# Mutations in an antibody Fv designed against Immunity protein 30

The target was Immunity protein 30 from Marininema mesophilum.

Target sequence: MYLEIGWPDFFKRGNEMIDSMDLIKELKDISLLETEDQCIKFEEIFAELYKRDDAKEYLEDLLEVFDDDVEAEEVMWSLLHYIETMPLHLLYKKILFKIEYLLNNAEYWTETIHYRMLNDDEAREVYKILFDDSNDQTKSLVKDLLNKIKNEDAVRFESKVDYVLGE

Starting Fv, numbered sequentially along each chain: VH: EVQLQESGPSLVKPSQTLSLTCSVTGDSVTRHGMSWIRKFPGNKLEYMGYIKRSGGAPYHPSLKSRISITRDTSKNQHYLQLSSVTTEDTATYYCANRHRQYWGEGTLVTVSA VL: DIVLTQSPATLSVTPGDSVSLSCRASQSVGNMLHWYQQKSHESPRLLIKYGDILESGIPSRFSGSGSGTDFTLSINSVETEDFGMYFCQQAYFGPRTFGGGTKLEIK

Structure prediction before any mutation:
């Protein structure tokens, strides 16, 4: 019988659900300690957040979980795939809002997000609209990032980068 | 644009400490973690360890008692120290950034009496 | 430690042939497996990351597949520049390890 499913008690304190923001704070804490037990705990917390479907409210905080120092990179892939289930306008609006933070703290994962954006026709269109509406500082940071991608692999990315940048 | 270059002695006597430098140009040592990998005679590769961009250096268990990986941000350099070397530590030593798309040219270190 | 077994040890082919190289892990590594090429007197070069993602600047004739314990590097229509050593490397928890390598050589 396919089941179901009661809620595990470890996500409750007494009769109350543990707040999603507190779960996200724990994700940030355990992602930097990088033991097998902590990775198991990361995946358990992430599965609980996925069930709650309130990540839109905490997308900025979820983006701050990305970290280039994380040993167990498979958990960063789980996070990346999860945020990519969000409406594209919301996702890229928040990424552009946080772009300076992301480039300073999670450059590798920020590049990975942008490679994936460039390879998806719909994502690229949405991103271009939001980029064109961005302030000069954000545009400058994005131009540097996308030109780095173009310079590393012009065969695959030159026309896609030029399209987004309007060049 | 990012370039890594290993430097240090090519010959070390048994029981001494092997000290190598990885010099970074085209980027800052604080933006990426740095790994050390060595290649033994016979084409066997070993991942030795790394230093995080935050400065922590998780150890490789087999080398834990002998290895130290550090950096100097003012010189834009990373360092490998391997103590109590034996002839079994003869290898070509490479530095690479944490995600391993940029590698140094490698430096051969021979441990011999 | 996770042991990676690469096979065959040597693969002799003519340019234009398509080939597959195998890497088997002693336990599941999820998708945390990378492929490297090393030619004589050169540093290793990352080809495929996370099982199936082509690294920037690597020709599209290279591809990766597999997850868990069984991984394959494929080269569609081998070119003369492709001859050399190929290593897999796992980045799952614990000590990272490399496979023993496969030598790709001209027939």
């Amino acid at each position: 019988m396919y089941l179901e499913i009661g809620w595990p008690d470890f996500f409750k304190r007494g009769n109350e659900m543990i707040d999603s923001m507190d779960l996200i704070k724990e994700l940030k804490d355990i992602s930097l300690l990088e033991t097998e037990d902590q990775c198991i705990k990361f995946e358990e917390i992430f599965a609980e957040l996925y069930k709650r479907d309130d990540a839109k409210e905490y997308l900025e905080d979820l983006l701050e979980v990305f970290d280039d120092d994380v040993e167990a990179e498979e958990v960063m892939w789980s996070l990346l795939h999860y945020i990519e289930t969000m409406p594209l306008h919301l996702l890229y609006k928040k990424i552009l809002f946080k772009i300076e933070y992301l480039l300073n703290n999670a450059e590798y994962w920020t590049e990975t997000i942008h490679y994936r954006m460039l390879n998806d026709d719909e994502a690229r269109e949405v991103y271009k609209i939001l980029f064109d509406d961005s302030n000069d500082q954000t545009k400058s940071l994005v131009k540097d990032l996308l030109n780095k991608i173009k310079n590393e692999d012009a065969v695959r990315f030159e026309s896609k980068v030029d399209y987004v940048l309007g060049e | 644009e990012v370039q890594l270059q290993e430097s240090g002695p090519s010959l070390v006597k048994p029981s001494q400490t092997l000290s190598l430098t990885c010099s970074v140009t085209g980027d800052s040592v604080t933006r990426h973690g740095m790994s050390w990998i060595r290649k033994f005679p016979g084409n066997k590769l070993e991942y030795m360890g790394y230093i995080k961009r935050s400065g922590g250096a998780p150890y490789h268990p087999s080398l834990k008692s002998r290895i130290s990986i550090t950096r100097d941000t003012s010189k834009n350099q990373h360092y490998l120290q391997l103590s109590s070397v034996t002839t079994e530590d003869t290898a070509t030593y490479y530095c690479a950034n944490r995600h391993r798309q940029y590698w140094g040219e490698g430096t051969l270190v021979t441990v011999s009496a | 430690d996770i042991v990676l077994t690469q096979s065959p040890a040597t693969l002799s082919v003519t340019p234009g042939d398509s080939v597959s190289l195998s890497c088997r892990a002693s336990q599941s590594v999820g998708n945390m497996l990378h492929w490297y090429q090393q030619k004589s007197h050169e540093s290793p070069r990352l080809l495929i990351k996370y099982g199936d993602i082509l690294e920037s600047g690597i020709p599209s004739r290279f591809s990766g597949s597999g997850s868990g314990t069984d991984f394959t590097l494929s080269i569609n229509s081998v070119e003369t520049e492709d001859f050399g050593m190929y290593f897999c490397q796992q980045a799952y928890f614990g000590p990272r390890t490399f496979g023993g390598g496969t030598k790709l050589e001209i027939k």

All structures and outcomes described here were predicted computationally, and none was tested by experiment.

## Light I53L + E55Y

Predicted binding after light I53L + E55Y deteriorated sharply. In the starting CDR-L2, Ile53 had rested against the target's Trp77, while Glu55 only grazed its Arg156. The mutant could not be placed reliably, so neither the altered branching nor the exchange of an acid for a ring could be singled out.

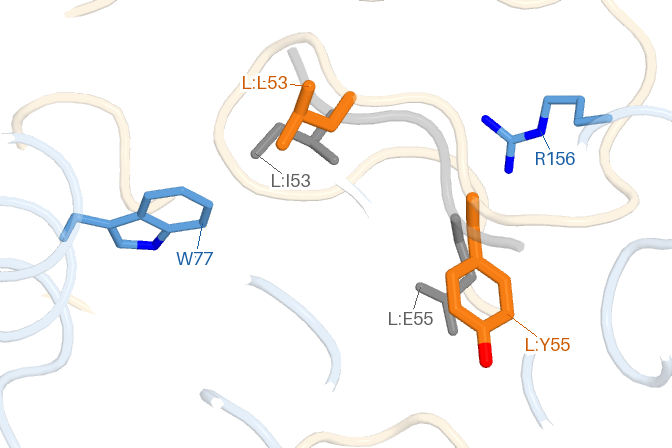
Light I53L + E55Y laid onto the earlier pose near Trp77 and Arg156, with old side chains gray, new ones orange and target residues blue. Each close-up shows one of several predicted models, with close polar atoms joined by dashes; the text counts only contacts that most of the models share.

## Heavy R31H + P58K

Heavy R31H + P58K, compared with the starting design, produced tighter predicted binding. In CDR-H1, His31 gave up the arginine's salt bridge to target Glu107 and hydrogen bond to the Leu103 backbone. In CDR-H2, however, Lys58 paired with target Glu71 in place of light Arg96, and heavy Arg53 gained a salt bridge to Asp67. Charge pairing with this acidic target loop probably outweighed the losses. This became the working design.

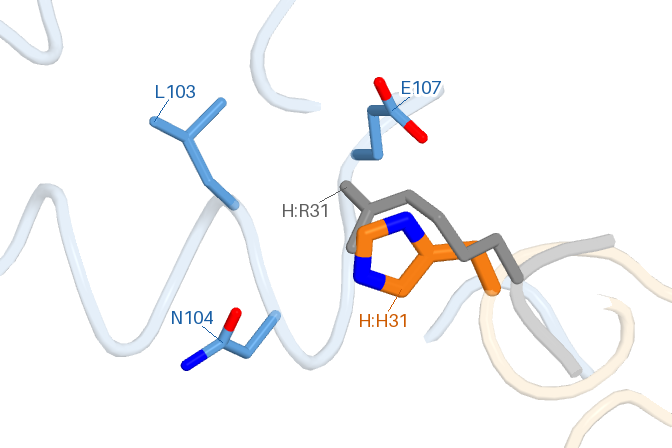
Heavy R31H beside target Leu103, Asn104 and Glu107.

## Heavy S54N + K58R, light Y50L + Y92D

With heavy S54N + K58R and light Y50L + Y92D applied, binding was predicted to be greatly reduced. No dependable complex emerged. Heavy Ser54 had hydrogen-bonded to target Asp69, heavy Lys58 had paired with Glu71, and light Tyr92 had brushed Glu74. Light Tyr50 was perhaps the costliest loss, since it had lain against Glu73, Trp77 and Tyr108 and hydrogen-bonded to Glu73 and Tyr108.

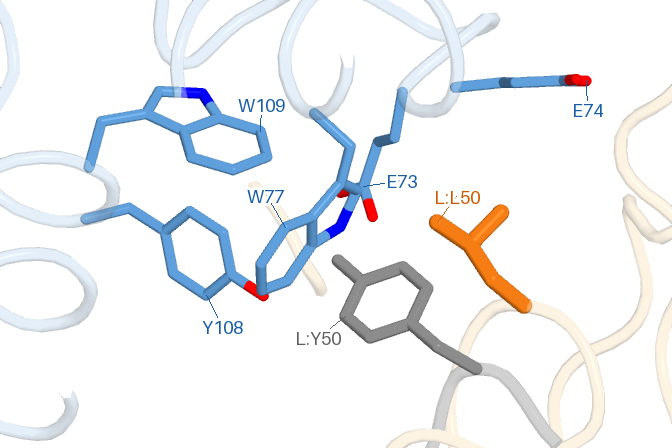
Light Y50L among target Glu73, Glu74, Trp77, Tyr108 and Trp109.

## Heavy R98N, light M32L

The binder with heavy R98N and light M32L was expected to bind far less avidly than the working design. Arg98 in CDR-H3 had hydrogen-bonded to the target backbone at Asp68 and Val70, and Met32 in CDR-L1 had nestled against Glu73 and Glu74. Asparagine is shorter and uncharged, and leucine less flexible, but without a trustworthy model their effects could not be separated.

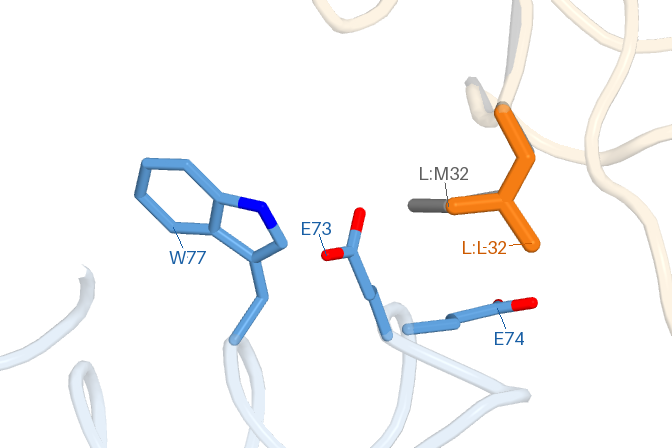
Light M32L laid onto the earlier pose near target Glu73, Glu74 and Trp77.

## Heavy Q101R, light E55D

Modelled binding after heavy Q101R and light E55D deteriorated. Gln101 in CDR-H3 had leaned on target Tyr108, whereas arginine found no lasting partner, and light Asp55 lost the marginal contact with Arg156. Heavy Lys58 gained a salt bridge to Glu34, but heavy Arg53 lost its own to Asp67. Extra positive charge apparently did not help by itself.

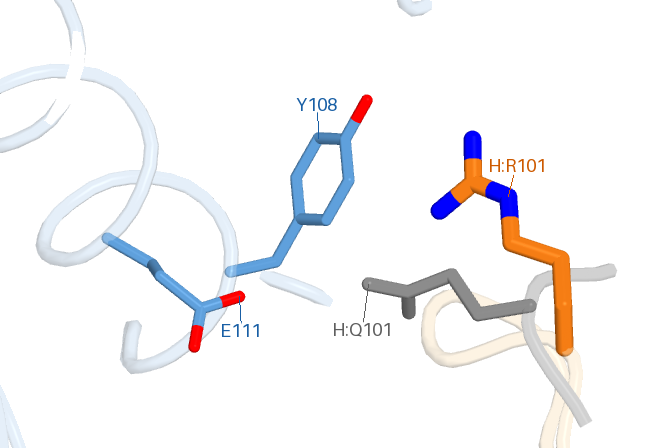
Heavy Q101R near target Tyr108 and Glu111.

## Heavy S54R, light N31F

Heavy S54R with light N31F produced tighter predicted binding than the working design. Arg54 kept the serine's backbone hydrogen bond to target Asp69 and formed salt bridges with Asp67 and Asp69. In CDR-L1, Phe31 settled against Glu74 and Trp77, which the asparagine had not steadily reached. Light Leu54 also came against Arg156, while light Phe93 left Cys39. Both mutations suited their surroundings and were carried forward together.

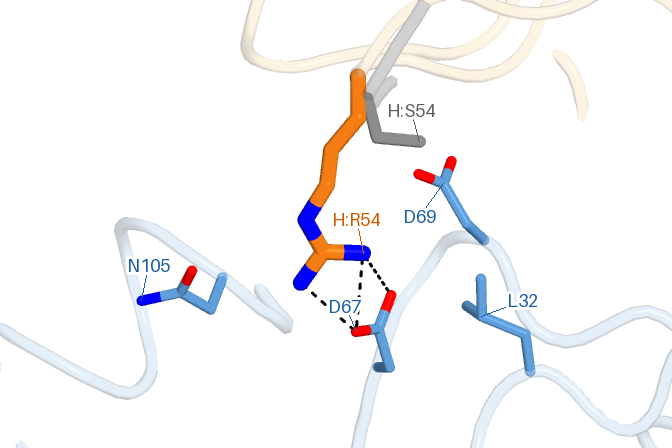
Heavy S54R with target Leu32, Asp67, Asp69 and Asn105.

## Heavy R53N, light F31Y + Y50F + R96K

With heavy R53N and light F31Y + Y50F + R96K applied, computed binding was greatly reduced. The complex could not be modelled with confidence. Heavy Arg53 had linked target Asp67, Asp69 and Asn105, while in the light chain Phe31 had covered Glu74 and Trp77, and Arg96 had again paired with Glu71. Losing the charge of Arg53 or the hydrogen-bonding hydroxyl of light Tyr50 offered plausible explanations.

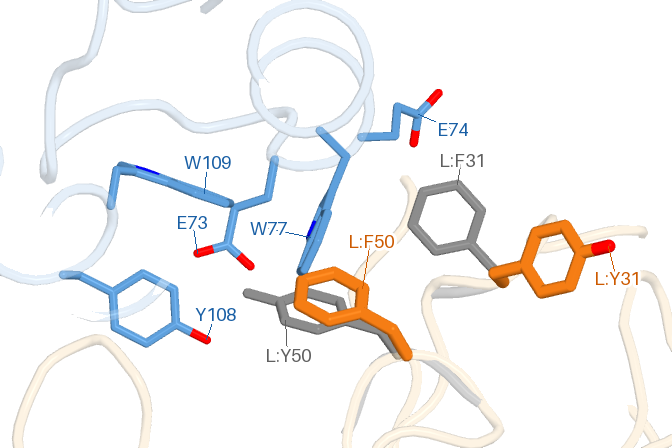
Light Y50F + F31Y laid onto the earlier pose near target Glu73, Glu74, Trp77, Tyr108 and Trp109.

## Heavy R98K, light F93M

The binder with heavy R98K and light F93M was expected to bind about as avidly as the working design. Lys98 kept the hydrogen bond to the target's Val70 backbone and traded those to Asp68 and Asp69 for a salt bridge with Glu73. Met93 in CDR-L3 newly touched Ala72. Gains and losses seemed to balance, and neither mutation was retained.

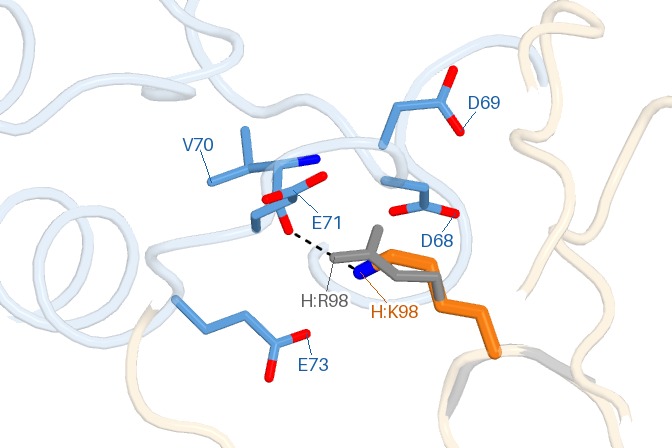
Heavy R98K beside target Asp68, Asp69, Val70, Glu71 and Glu73.

## Heavy Y50S + R53D + R98K + Y102Q

Predicted binding after heavy Y50S + R53D + R98K + Y102Q deteriorated severely. No credible binding mode remained. The tyrosines had hydrogen-bonded to target Glu71 and Glu152, respectively. Since R98K had just been tolerated, suspicion fell on their loss and especially on Asp53, which would face the like charges of Asp67 and Asp69.

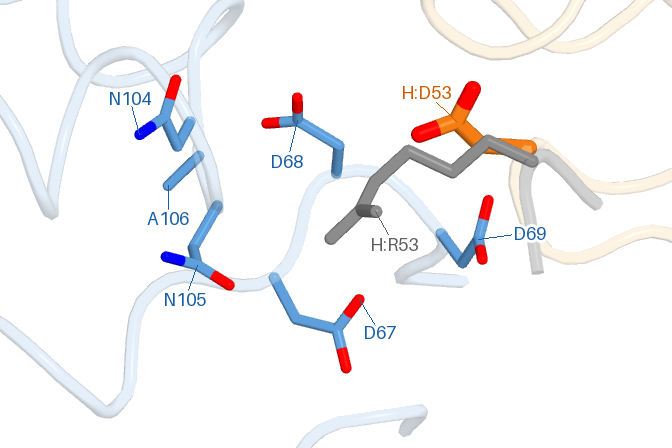
Heavy R53D near target Asp67, Asp68, Asp69, Asn104, Asn105 and Ala106.

## Light Y50R + I53L

Light Y50R + I53L produced much looser predicted binding than the working design. Both original residues had contacted target Trp77, and the mutant's placement was uncertain. Arginine might in principle pair with Glu73, but probably could not reproduce the tyrosine's fit against Trp77 and Tyr108. The recurring I53L may also have contributed.

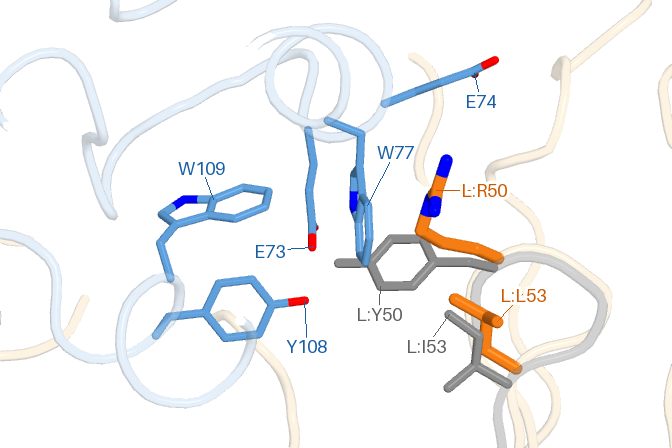
Light Y50R + I53L near target Glu73, Glu74, Trp77, Tyr108 and Trp109.

## Heavy Y50F, light F31Y + S56T + Y92D

With heavy Y50F and light F31Y + S56T + Y92D applied, predicted binding was maintained. Heavy Phe50 still touched target Glu71 without the hydrogen bond, and light Tyr31 preserved the contacts with Glu74 and Trp77. Light Thr56 lost the serine's hydrogen bond to Tyr115 but lay against Tyr115 and Asp153. Even light Asp92, close to the like-charged Glu74, was tolerated. The working design was unchanged.

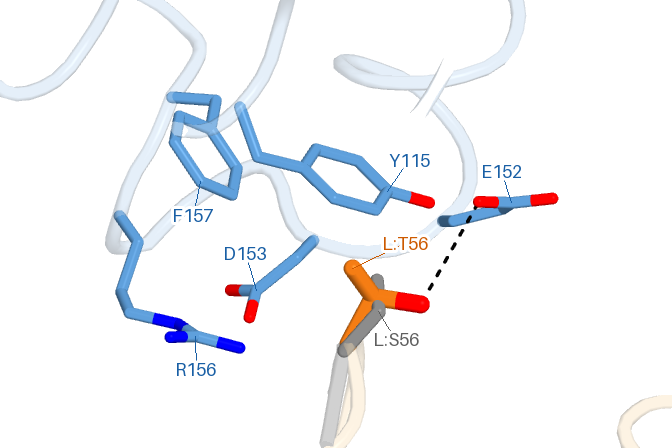
Light S56T near target Tyr115, Glu152, Asp153, Arg156 and Phe157.

## Heavy Q101L, light Y50L

The binder with heavy Q101L and light Y50L was expected to bind far less avidly than the working design. Light Leu50 retained only target Trp77, losing Glu73 and Tyr108, and heavy Leu101 also let go of Tyr108. Light Ile53 slipped from Trp77, and heavy Tyr102 lost its hydrogen bond to Glu152. New contacts with Glu34, Asp68 and Asp69 did not compensate, suggesting that the surface around Tyr108 mattered greatly.

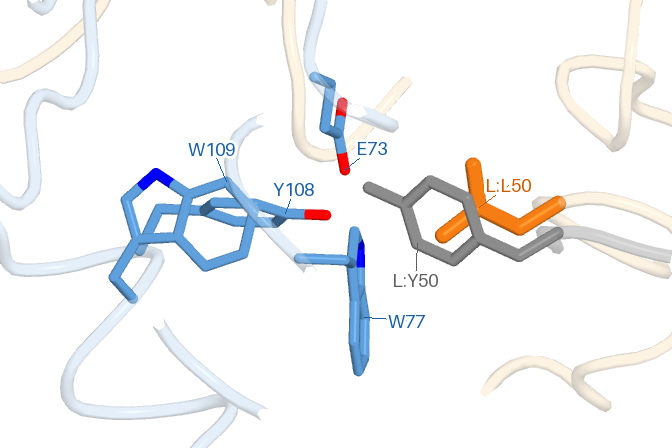
Light Y50L with target Glu73, Trp77, Tyr108 and Trp109.

## Light Y92L + F93M

Modelled binding after light Y92L + F93M remained comparable. Like the tyrosine, Leu92 only skimmed target Glu74, and neither residue at position 93 held a persistent contact. These CDR-L3 rings thus seemed dispensable, although the pair was not adopted at this stage.

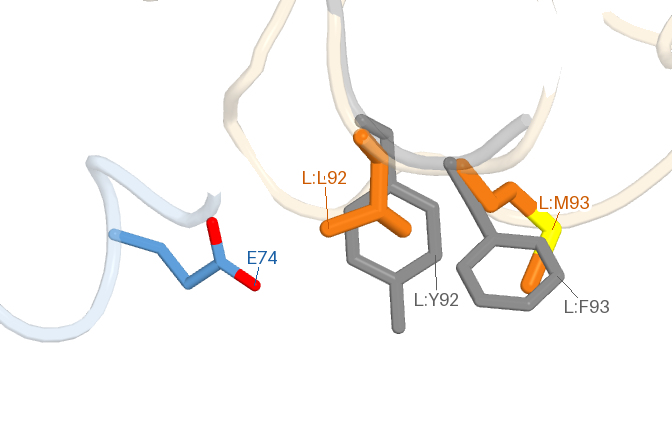
Light Y92L + F93M near target Glu74.

## Heavy H99F, light G30K + Y92L + F93M

Heavy H99F with light G30K + Y92L + F93M produced tighter predicted binding than the working design. In CDR-H3, Phe99 exchanged the histidine's hydrogen bond to target Glu73 for broader packing against Asp68, Glu73 and Tyr108. Heavy Arg98 and light Arg96 then formed salt bridges with Glu73, and light Leu92 closed on Glu74. Because Y92L + F93M had been neutral and light Lys30 made no stable contact, H99F was the likeliest cause, although a longer-range charge effect of Lys30 remained possible. All four entered the working design.

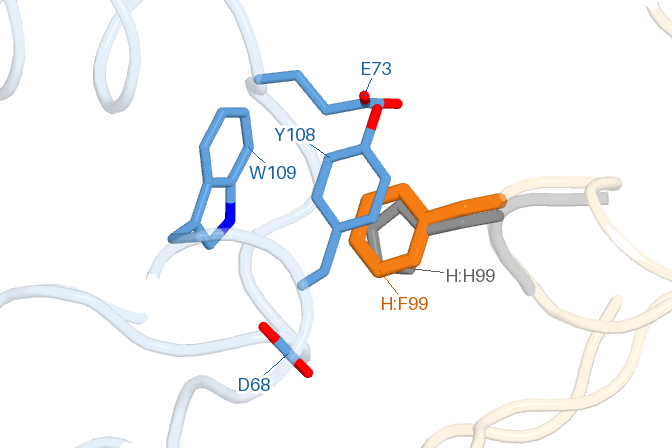
Heavy H99F among target Asp68, Glu73, Tyr108 and Trp109.

## Light K49T + R96K

With light K49T + R96K applied, predicted binding was reduced. Lys96 in CDR-L3 scarcely reached target Glu73, forfeiting the arginine's salt bridge, and Thr49 in the framework lost a faint contact with Tyr108. Light Leu92 also withdrew from Glu74. Position 96 appeared to need the reach of arginine as well as its charge.

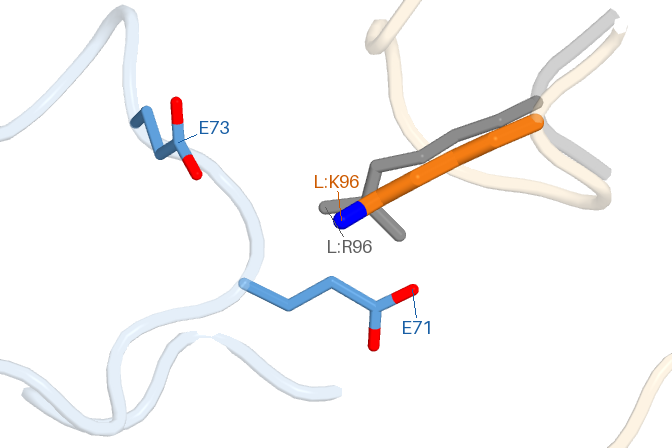
Light R96K near target Glu71 and Glu73.

## Heavy H31R + F99Q + Q101I, light S56H

The binder with heavy H31R + F99Q + Q101I and light S56H was expected to bind far less avidly than the working design. Heavy Arg31 regained target Glu107, heavy Ile101 kept Tyr108, and light His56 hydrogen-bonded to Tyr115 and Glu152. However, heavy Gln99 touched only Tyr108, heavy Arg98 switched from Glu73 to Glu71, and heavy Lys58 lost Glu71. Peripheral gains apparently could not offset this central disruption.

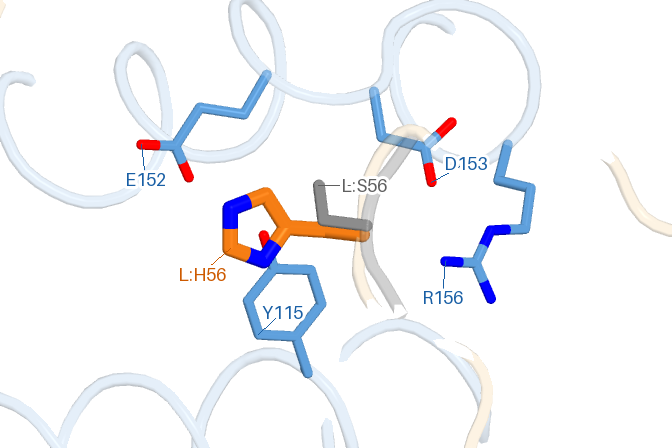
Light S56H near target Tyr115, Glu152, Asp153 and Arg156.

## The final design and the target's preferences

The best design carried heavy R31H + S54R + P58K + H99F and light G30K + N31F + Y92L + F93M. It had a confidently modelled interface and was predicted to bind far better than the starting Fv.

Final sequence: VH: EVQLQESGPSLVKPSQTLSLTCSVTGDSVTHHGMSWIRKFPGNKLEYMGYIKRRGGAKYHPSLKSRISITRDTSKNQHYLQLSSVTTEDTATYYCANRFRQYWGEGTLVTVSA VL: DIVLTQSPATLSVTPGDSVSLSCRASQSVKFMLHWYQQKSHESPRLLIKYGDILESGIPSRFSGSGSGTDFTLSINSVETEDFGMYFCQQALMGPRTFGGGTKLEIK

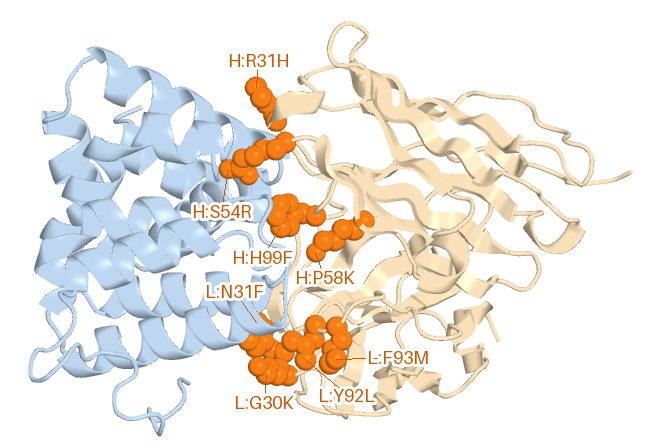
The final complex, with the target pale blue, the binder pale orange and side chains differing from the start as orange spheres.

The predictions favored long, basic side chains facing the target's acidic patch: heavy Lys52 at Glu34, heavy Arg53 and Arg54 around Asp67 and Asp69, heavy Lys58 at Glu71, and heavy Arg98 and light Arg96 at Glu73. Lysine was tolerated at heavy 98. Against the helical surface of Glu73, Glu74, Trp77 and Tyr108, they favored rings: tyrosine at light 50, phenylalanine at heavy 99, and phenylalanine or tyrosine at light 31, supported by light Met32 and Ile53 and heavy Gln101. Light 92 and 93 were permissive, and heavy 50 and light 56 accepted conservative changes.

Because mutations always came in combination, these assignments remained inferences. On that basis, the predictions argued against removing the charge at heavy 53 or 98, replacing light Tyr50, Ile53 or Arg96 or heavy Gln101, and trading contacts around Glu73 and Tyr108 for new ones at the rim.